The target is dynein light chain from Papaver.

Target sequence: MDKTATDTTTAAKATKIKRTSSSEVMKLATLAVELNITVRSSNMHVTMQEKAFIFTRKLLTVNKSNTKNTKPTPTQIALAIKKEFDASYGPAWHCIVGKSFGSFVTHSPGGFLYFSIDNLYLLLFKTEVQPVIQ

Starting nanobody, numbered sequentially along the chain: QVQLVETGGGLVQPGGSLRLSCTASGFTVDDYVMTWYRQAPGKQRELVAVIWPESDSKNYTDSVRGRFTISRDNTKNMVYLQMNSLKPEDTAVYYCNVLGRDSWGQGTQVTVSS

Modelled complex:
């Protein structure tokens, strides 16, 4: 049995954490190429970036057999991603989707990803917000 | 705990109809992209229908368009798949899921045979 890749680790994974391995970074880069994704800027753990990439591609291919007026809108994509990230990682996530936009945001540490997929740009970030008293 | 339970499958003749139900617990179906997939023996699971959160927007794979309708009942927290004009090639196990999730229920068997 080859101890190198698996044993180090998988058995001990509950106690080893947070650090991103070189193998995980390479896997993420390979995945991005396969999904036609370019990361423009990131402050986000590799596993969260992977989720964003895979989920976004799934949203875009929901209608793989083409019919008219069946492409998801940027707003539908943004809502779905925001909801998925709130559920997976806790609130408050925000998502902006479009073909062209300027932005400048303040975000929580580890909660920022700006990437493109096909010709679409996505800004995904987390804040520590509280409700406004009205 | 998040759970999805599919029901309503059965044996039906070609041209017949069935209505599948997906009962969700632990989350609100209107907050997510809800899906029906199907898997025939020896084939990969394929997406059949999608309903988008907070709207009545829906998408279908071409082979079922015009015959199948996905819907949502937010008061019962359920998703449905109405299947009309059934064909032998619709024979499969049908699964309900949230888009992007890899956890699958038992599914419900639909068999279209004379």
């Amino acid at each position: 049995m080859d101890k190198t890749a698996t044993d180090t680790t998988t058995a001990a994974k509950a106690t080893k954490i947070k650090r991103t391995s070189s193998s995980e970074v390479m896997k993420l880069a390979t995945l991005a190429v396969e999904l036609n994704i370019t990361v423009r800027s990131s402050n986000m753990h590799v596993t969260m970036q992977e989720k964003a990439f895979i989920f976004t591609r799934k949203l875009l291919t929901v209608n793989k057999s083409n019919t008219k007026n069946t492409k998801p809108t940027p707003t539908q994509i943004a809502l779905a991603i925001k909801k998925e990230f709130d559920a997976s990682y806790g609130p408050a996530w925000h998502c902006i989707v479009g073909k062209s936009f300027g932005s400048f945001v303040t975000h929580s540490p580890g909660g920022f990803l700006y990437f493109s997929i096909d010709n679409l740009y996505l800004l995904l970030f987390k804040t520590e917000v509280q409700p406004v008293i009205q | 705990q998040v759970q999805l339970v599919e029901t309503g499958g059965g044996l039906v003749q070609p041209g017949g109809s069935l209505r599948l139900s997906c009962t969700a617990s632990g989350f609100t179906v209107d907050d997510y992209v809800m899906t029906w997939y199907r898997q025939a023996p020896g084939k990969q699971r394929e997406l059949v229908a999608v309903i988008w959160p907070e709207s009545d927007s829906k998408n279908y794979t071409d082979s079922v368009r015009g015959r199948f309708t996905i819907s949502r009942d937010n008061t019962k927290n359920m998703v449905y798949l109405q299947m009309n004009s059934l064909k032998p090639e619709d024979t499969a196990v049908y699964y309900c899921n949230v888009l992007g999730r890899d956890s699958w229920g038992q599914g419900t068997q639909v068999t279209v045979s004379s």

All structures and binding effects here were computed, not measured, and may be mistaken.

L99N, in the binder's CDR3, gave a predicted loss. The leucine had packed against K58, L59 and V62 on a target helix, whereas the asparagine candidate had no reliable pose. A polar amide was probably a poor substitute on this largely nonpolar patch.

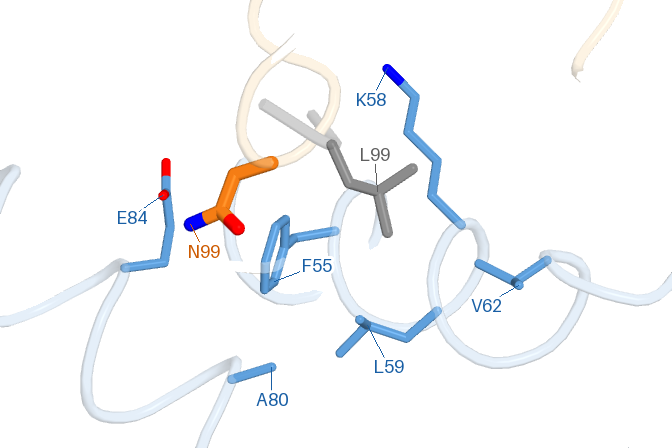
L99N laid onto the earlier pose near target K58, L59 and V62, with the old side chain gray, the new one orange and target residues blue. In every panel, a dashed line is a polar contact in that particular model; the discussion ignores those that don't recur across predictions.

With Y32I, in the binder's CDR1, predicted affinity fell. The tyrosine had rested on target A87, and no dependable pose emerged with isoleucine. A short, branched side chain may have been unable to cover the small alanine as a flat ring could.

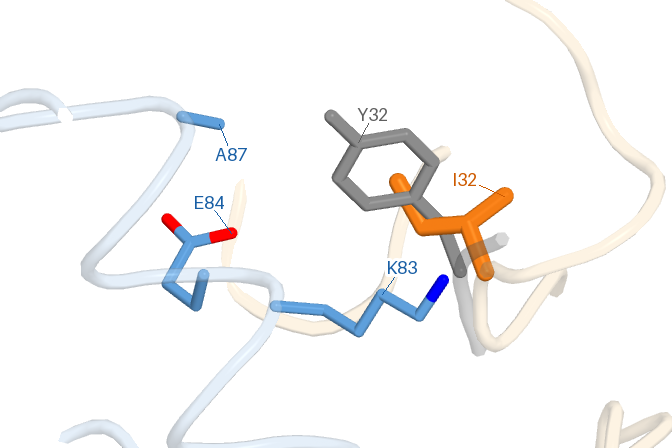
Y32I laid onto the earlier pose near target K83, E84 and A87.

Y32F produced a predicted gain and became the baseline. Phenylalanine lay against target A87 just as tyrosine had, so the contacts did not explain the improvement. Possibly the ring did the useful work, while the hydroxyl was costly to shield from water.

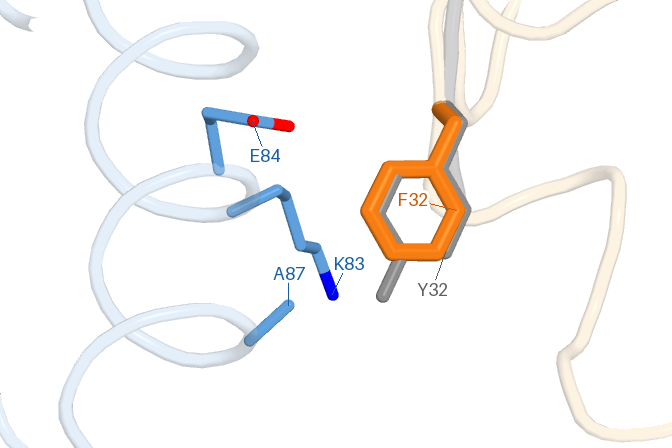
Y32F near target K83, E84 and A87.

F32L brought a large predicted loss. Where the binder's ring had met target A87, leucine left the complex without a convincing pose. Together with the isoleucine result, this suggested that hydrophobicity alone was insufficient here.

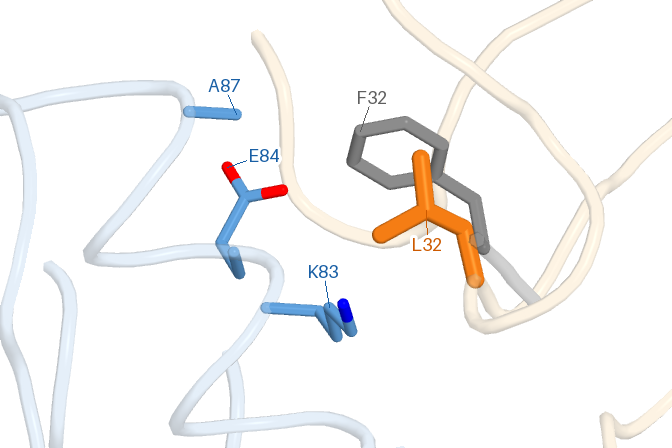
F32L near target K83, E84 and A87.

Predicted affinity fell sharply with W52S, in the binder's CDR2. The tryptophan had spanned target L59, P72 and Q76, touching two helices and a loop. Serine offered little of that broad surface, which probably explained why the candidate could not be placed with confidence.

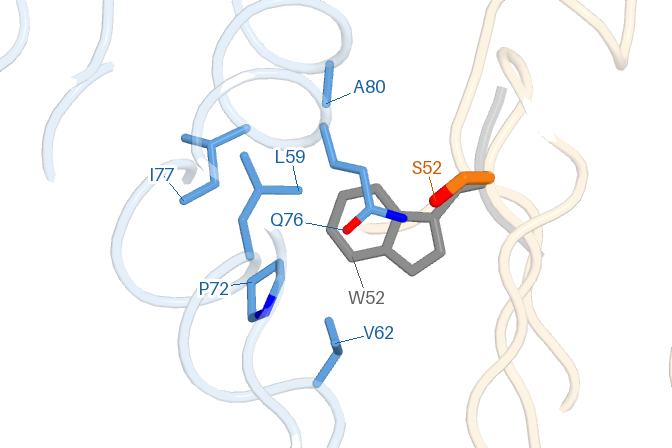
W52S laid onto the earlier pose near target L59, P72 and Q76.

The CDR1 edit D31L led to a large predicted loss. The binder's aspartate had packed against target K83 and formed a salt bridge with it. Leucine could not pair with the lysine's charge, a likely reason that no reliable pose was found.

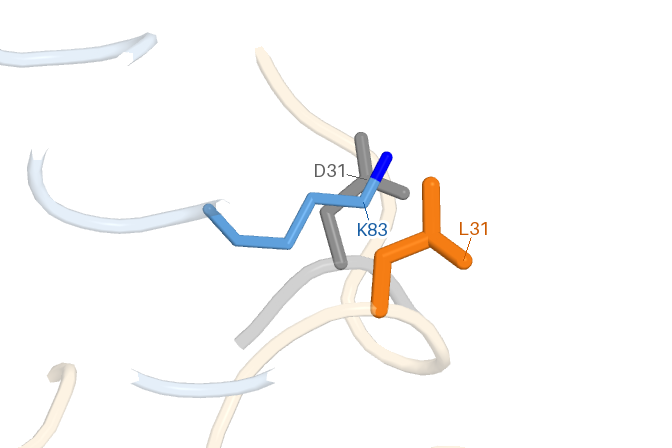
D31L near target K83.

For N59I, in CDR2, predicted affinity fell. Isoleucine touched target N63 as asparagine had, and binder W52 gained a hydrogen bond to the backbone of target Q76. However, binder D31, W52 and L99 lost their packing on target K83, L59 and V62, respectively. The branched side chain seemed to disturb the fit well beyond its own site.

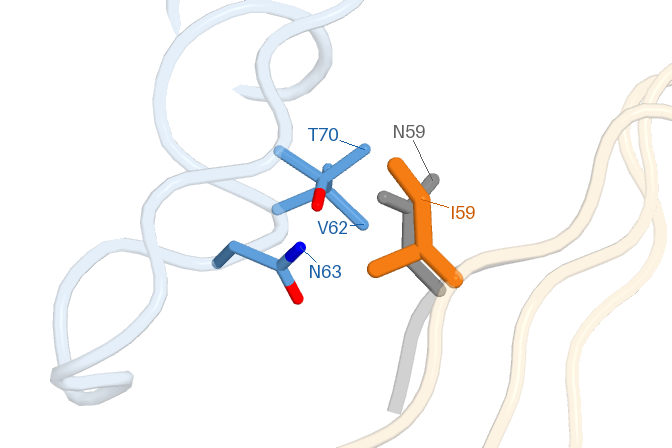
N59I near target V62, N63 and T70.

W52D resulted in a large predicted loss. The binder's packing on target L59, P72 and Q76 gave way to an uncertain pose. Like serine, aspartate was probably too small and polar for this site, and burying its charge would have added a further cost.

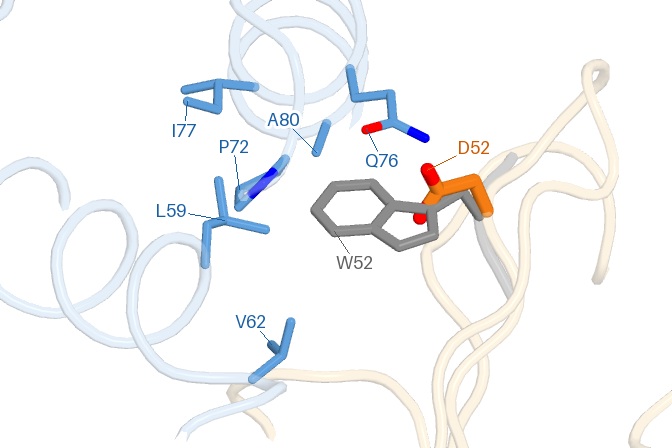
W52D laid onto the earlier pose near target L59, P72 and Q76.

With L99A, predicted affinity dropped steeply. The binder's leucine had reached target K58, L59 and V62, but the alanine candidate lacked a trustworthy pose. Since alanine is also nonpolar, the position appeared to need bulk as well as hydrophobicity.

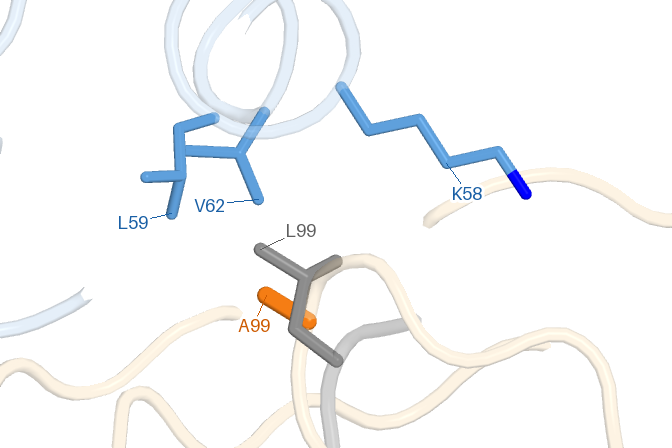
L99A near target K58, L59 and V62.

D102L, in the binder's CDR3, came out as a predicted loss. Neither side chain made a steady contact with the target, so the contacts offered no explanation. Removing a negative charge in the vicinity of target K58 may have mattered.

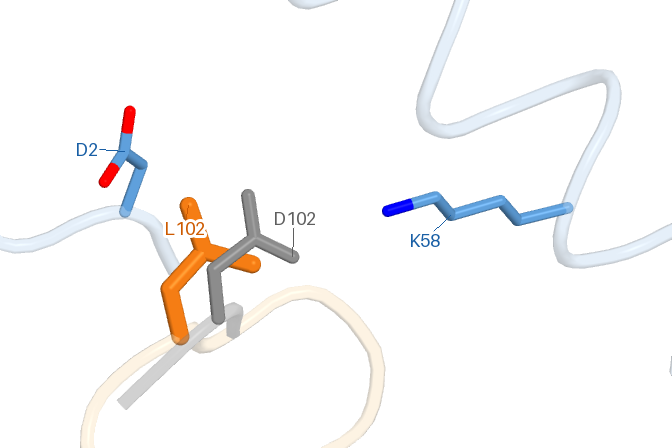
D102L with target D2 and K58.

L99N, now made on the baseline carrying Y32F, gave a large predicted loss. Once again, giving up leucine's packing on target K58, L59 and V62 left no credible pose. The improvement in the binder's CDR1 evidently did not make this contact dispensable.

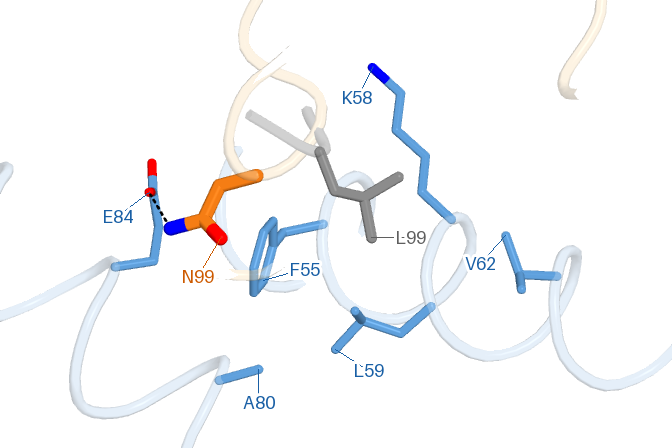
L99N near target K58, L59 and V62.

Predicted affinity rose with the CDR2 edit S57L, which joined Y32F in the baseline. The binder's serine had hydrogen-bonded to target Q76, while leucine packed against Q76 and also T70 and P72 of the adjacent target loop. Covering the proline and its neighbors was apparently worth more than a hydrogen bond that water could replace.

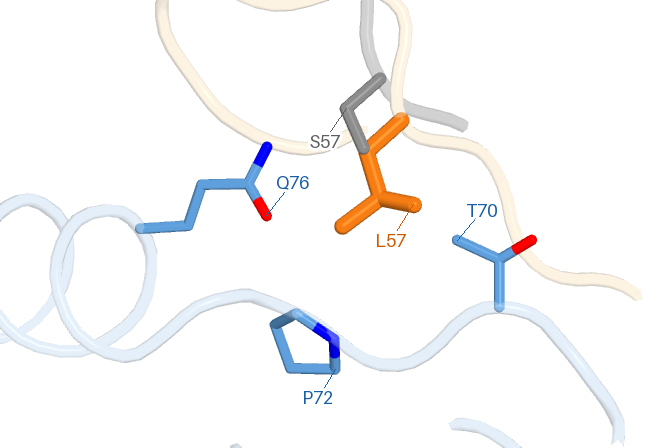
S57L near target T70, P72 and Q76.

F32L, repeated on this baseline, produced a large predicted loss. Leucine lost the ring's contact with target A87 and found no steady replacement. Binder W52 gained a hydrogen bond to target N63, and binder N59 switched its backbone partner from target T70 to V62, but binder P53 came off target L79. The new hydrogen bonds did not appear to compensate for the missing packing.

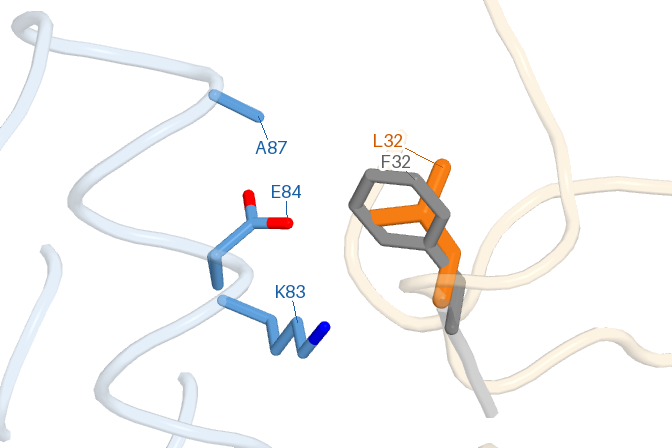
F32L near target K83, E84 and A87.

D31E lowered predicted affinity. The binder's glutamate still packed against target K83 but no longer formed the salt bridge. The charge was unchanged, so the extra methylene probably put the carboxylate in the wrong place.

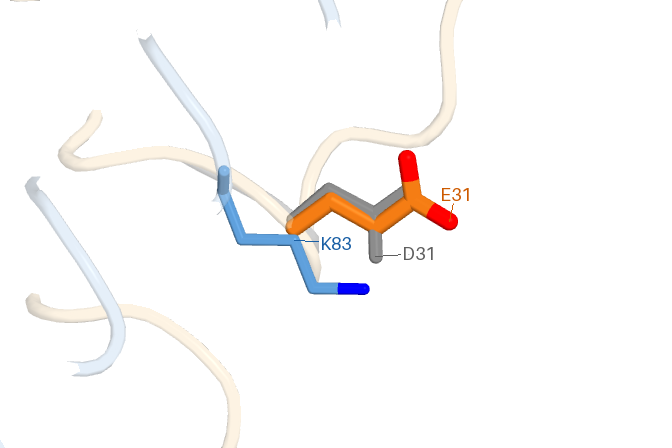
D31E near target K83.

F32W led to a large predicted loss. The bigger ring lay on target K83 instead of A87. Binder S55 gained a hydrogen bond to target Q76, binder N59 packed on target V62, and binder R101 moved away from the like charge of target K51, yet these changes were not enough. The site seemed to suit a single six-membered ring specifically.

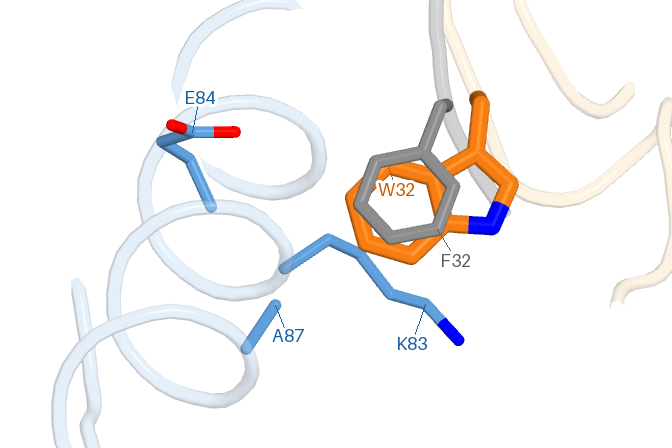
F32W near target K83, E84 and A87.

With N59G, predicted affinity fell. The binder's asparagine had packed on target N63 and hydrogen-bonded to the backbone of target T70. The pose shifted, leaving glycine only grazing target S22, V25 and M26. Binder E54 lost its packing on target L79, although binder R101 was no longer near target K51. As with isoleucine, removing the amide seemed to unsettle the binder's seating.

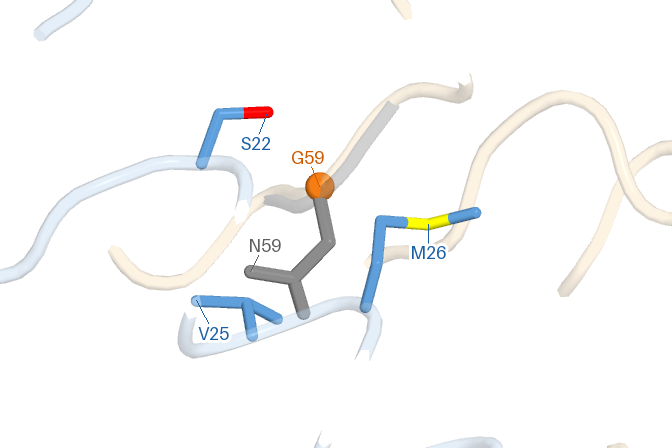
N59G near target S22, V25 and M26, with the old binder laid onto the new pose.

G100S, in CDR3, brought a predicted gain and was added to the baseline. Glycine had only brushed target K58, whereas serine packed against target F55 and E84 and hydrogen-bonded to E84. Binder L99 now reached target F55, and binder D102 formed a salt bridge with target K58. Binder R101 gave up its salt bridge with target E84 but also escaped target K51. The small polar side chain appeared to reseat the loop more snugly.

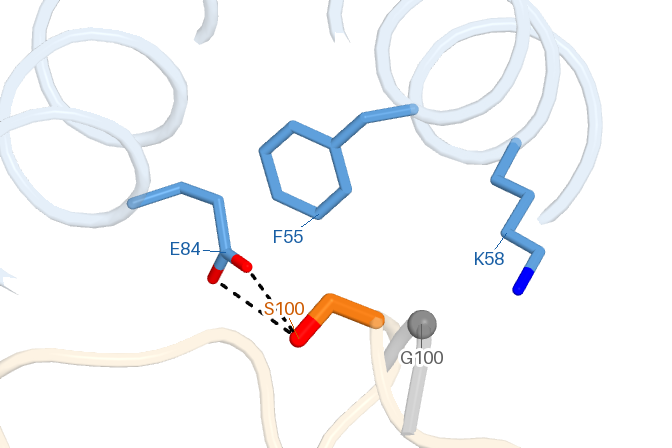
G100S near target F55, K58 and E84.

L57F left predicted affinity about the same, and the baseline kept leucine. Phenylalanine retained the contacts with target T70, P72 and Q76 and added K71, while binder P53 gained packing on target A80. Leucine perhaps already covered the useful part of this surface.

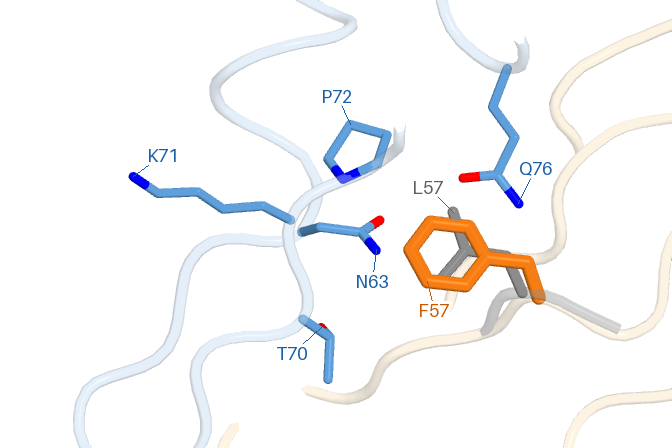
L57F near target T70, K71, P72 and Q76.

The best design carried Y32F/S57L/G100S, with a confidently modelled interface and a large predicted gain over the start.

Final sequence: QVQLVETGGGLVQPGGSLRLSCTASGFTVDDFVMTWYRQAPGKQRELVAVIWPESDLKNYTDSVRGRFTISRDNTKNMVYLQMNSLKPEDTAVYYCNVLSRDSWGQGTQVTVSS

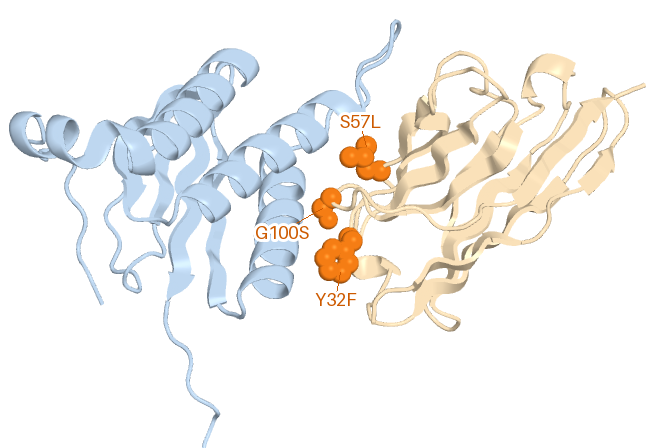
The final complex, with the target pale blue, the binder pale orange and side chains that differ from the start as orange spheres.

The predictions favored a binder built around two hydrophobic anchors: W52 across target L59, V62, P72 and Q76, and L99 against target F55, K58, L59 and V62. Beside target K83 and A87, they favored phenylalanine at binder position 32 and the short acidic side chain of D31. Binder position 57 did best with a sizable nonpolar residue over the target loop at P72, and position 100 with a serine able to hydrogen-bond to target E84. Asparagine was preferred at binder position 59, next to target N63, and aspartate at 102, which ultimately paired with target K58.

Other binder residues contributed contacts but were never edited, so their preferences remained unknown. L47 and V50 packed on target V62, P53 and E54 on target L79, and E54 also paired with target K83. Framework D62 and R65 hydrogen-bonded to the target loop from S65 to T67.

The predictions argued against small or polar replacements at binder positions 52 and 99, aliphatic or larger aromatic residues at 32, lengthening or neutralizing D31, and removing the amide at 59 or the charge at 102. Additional contacts did not by themselves raise predicted affinity, and the edits that helped were those that left the anchors in place.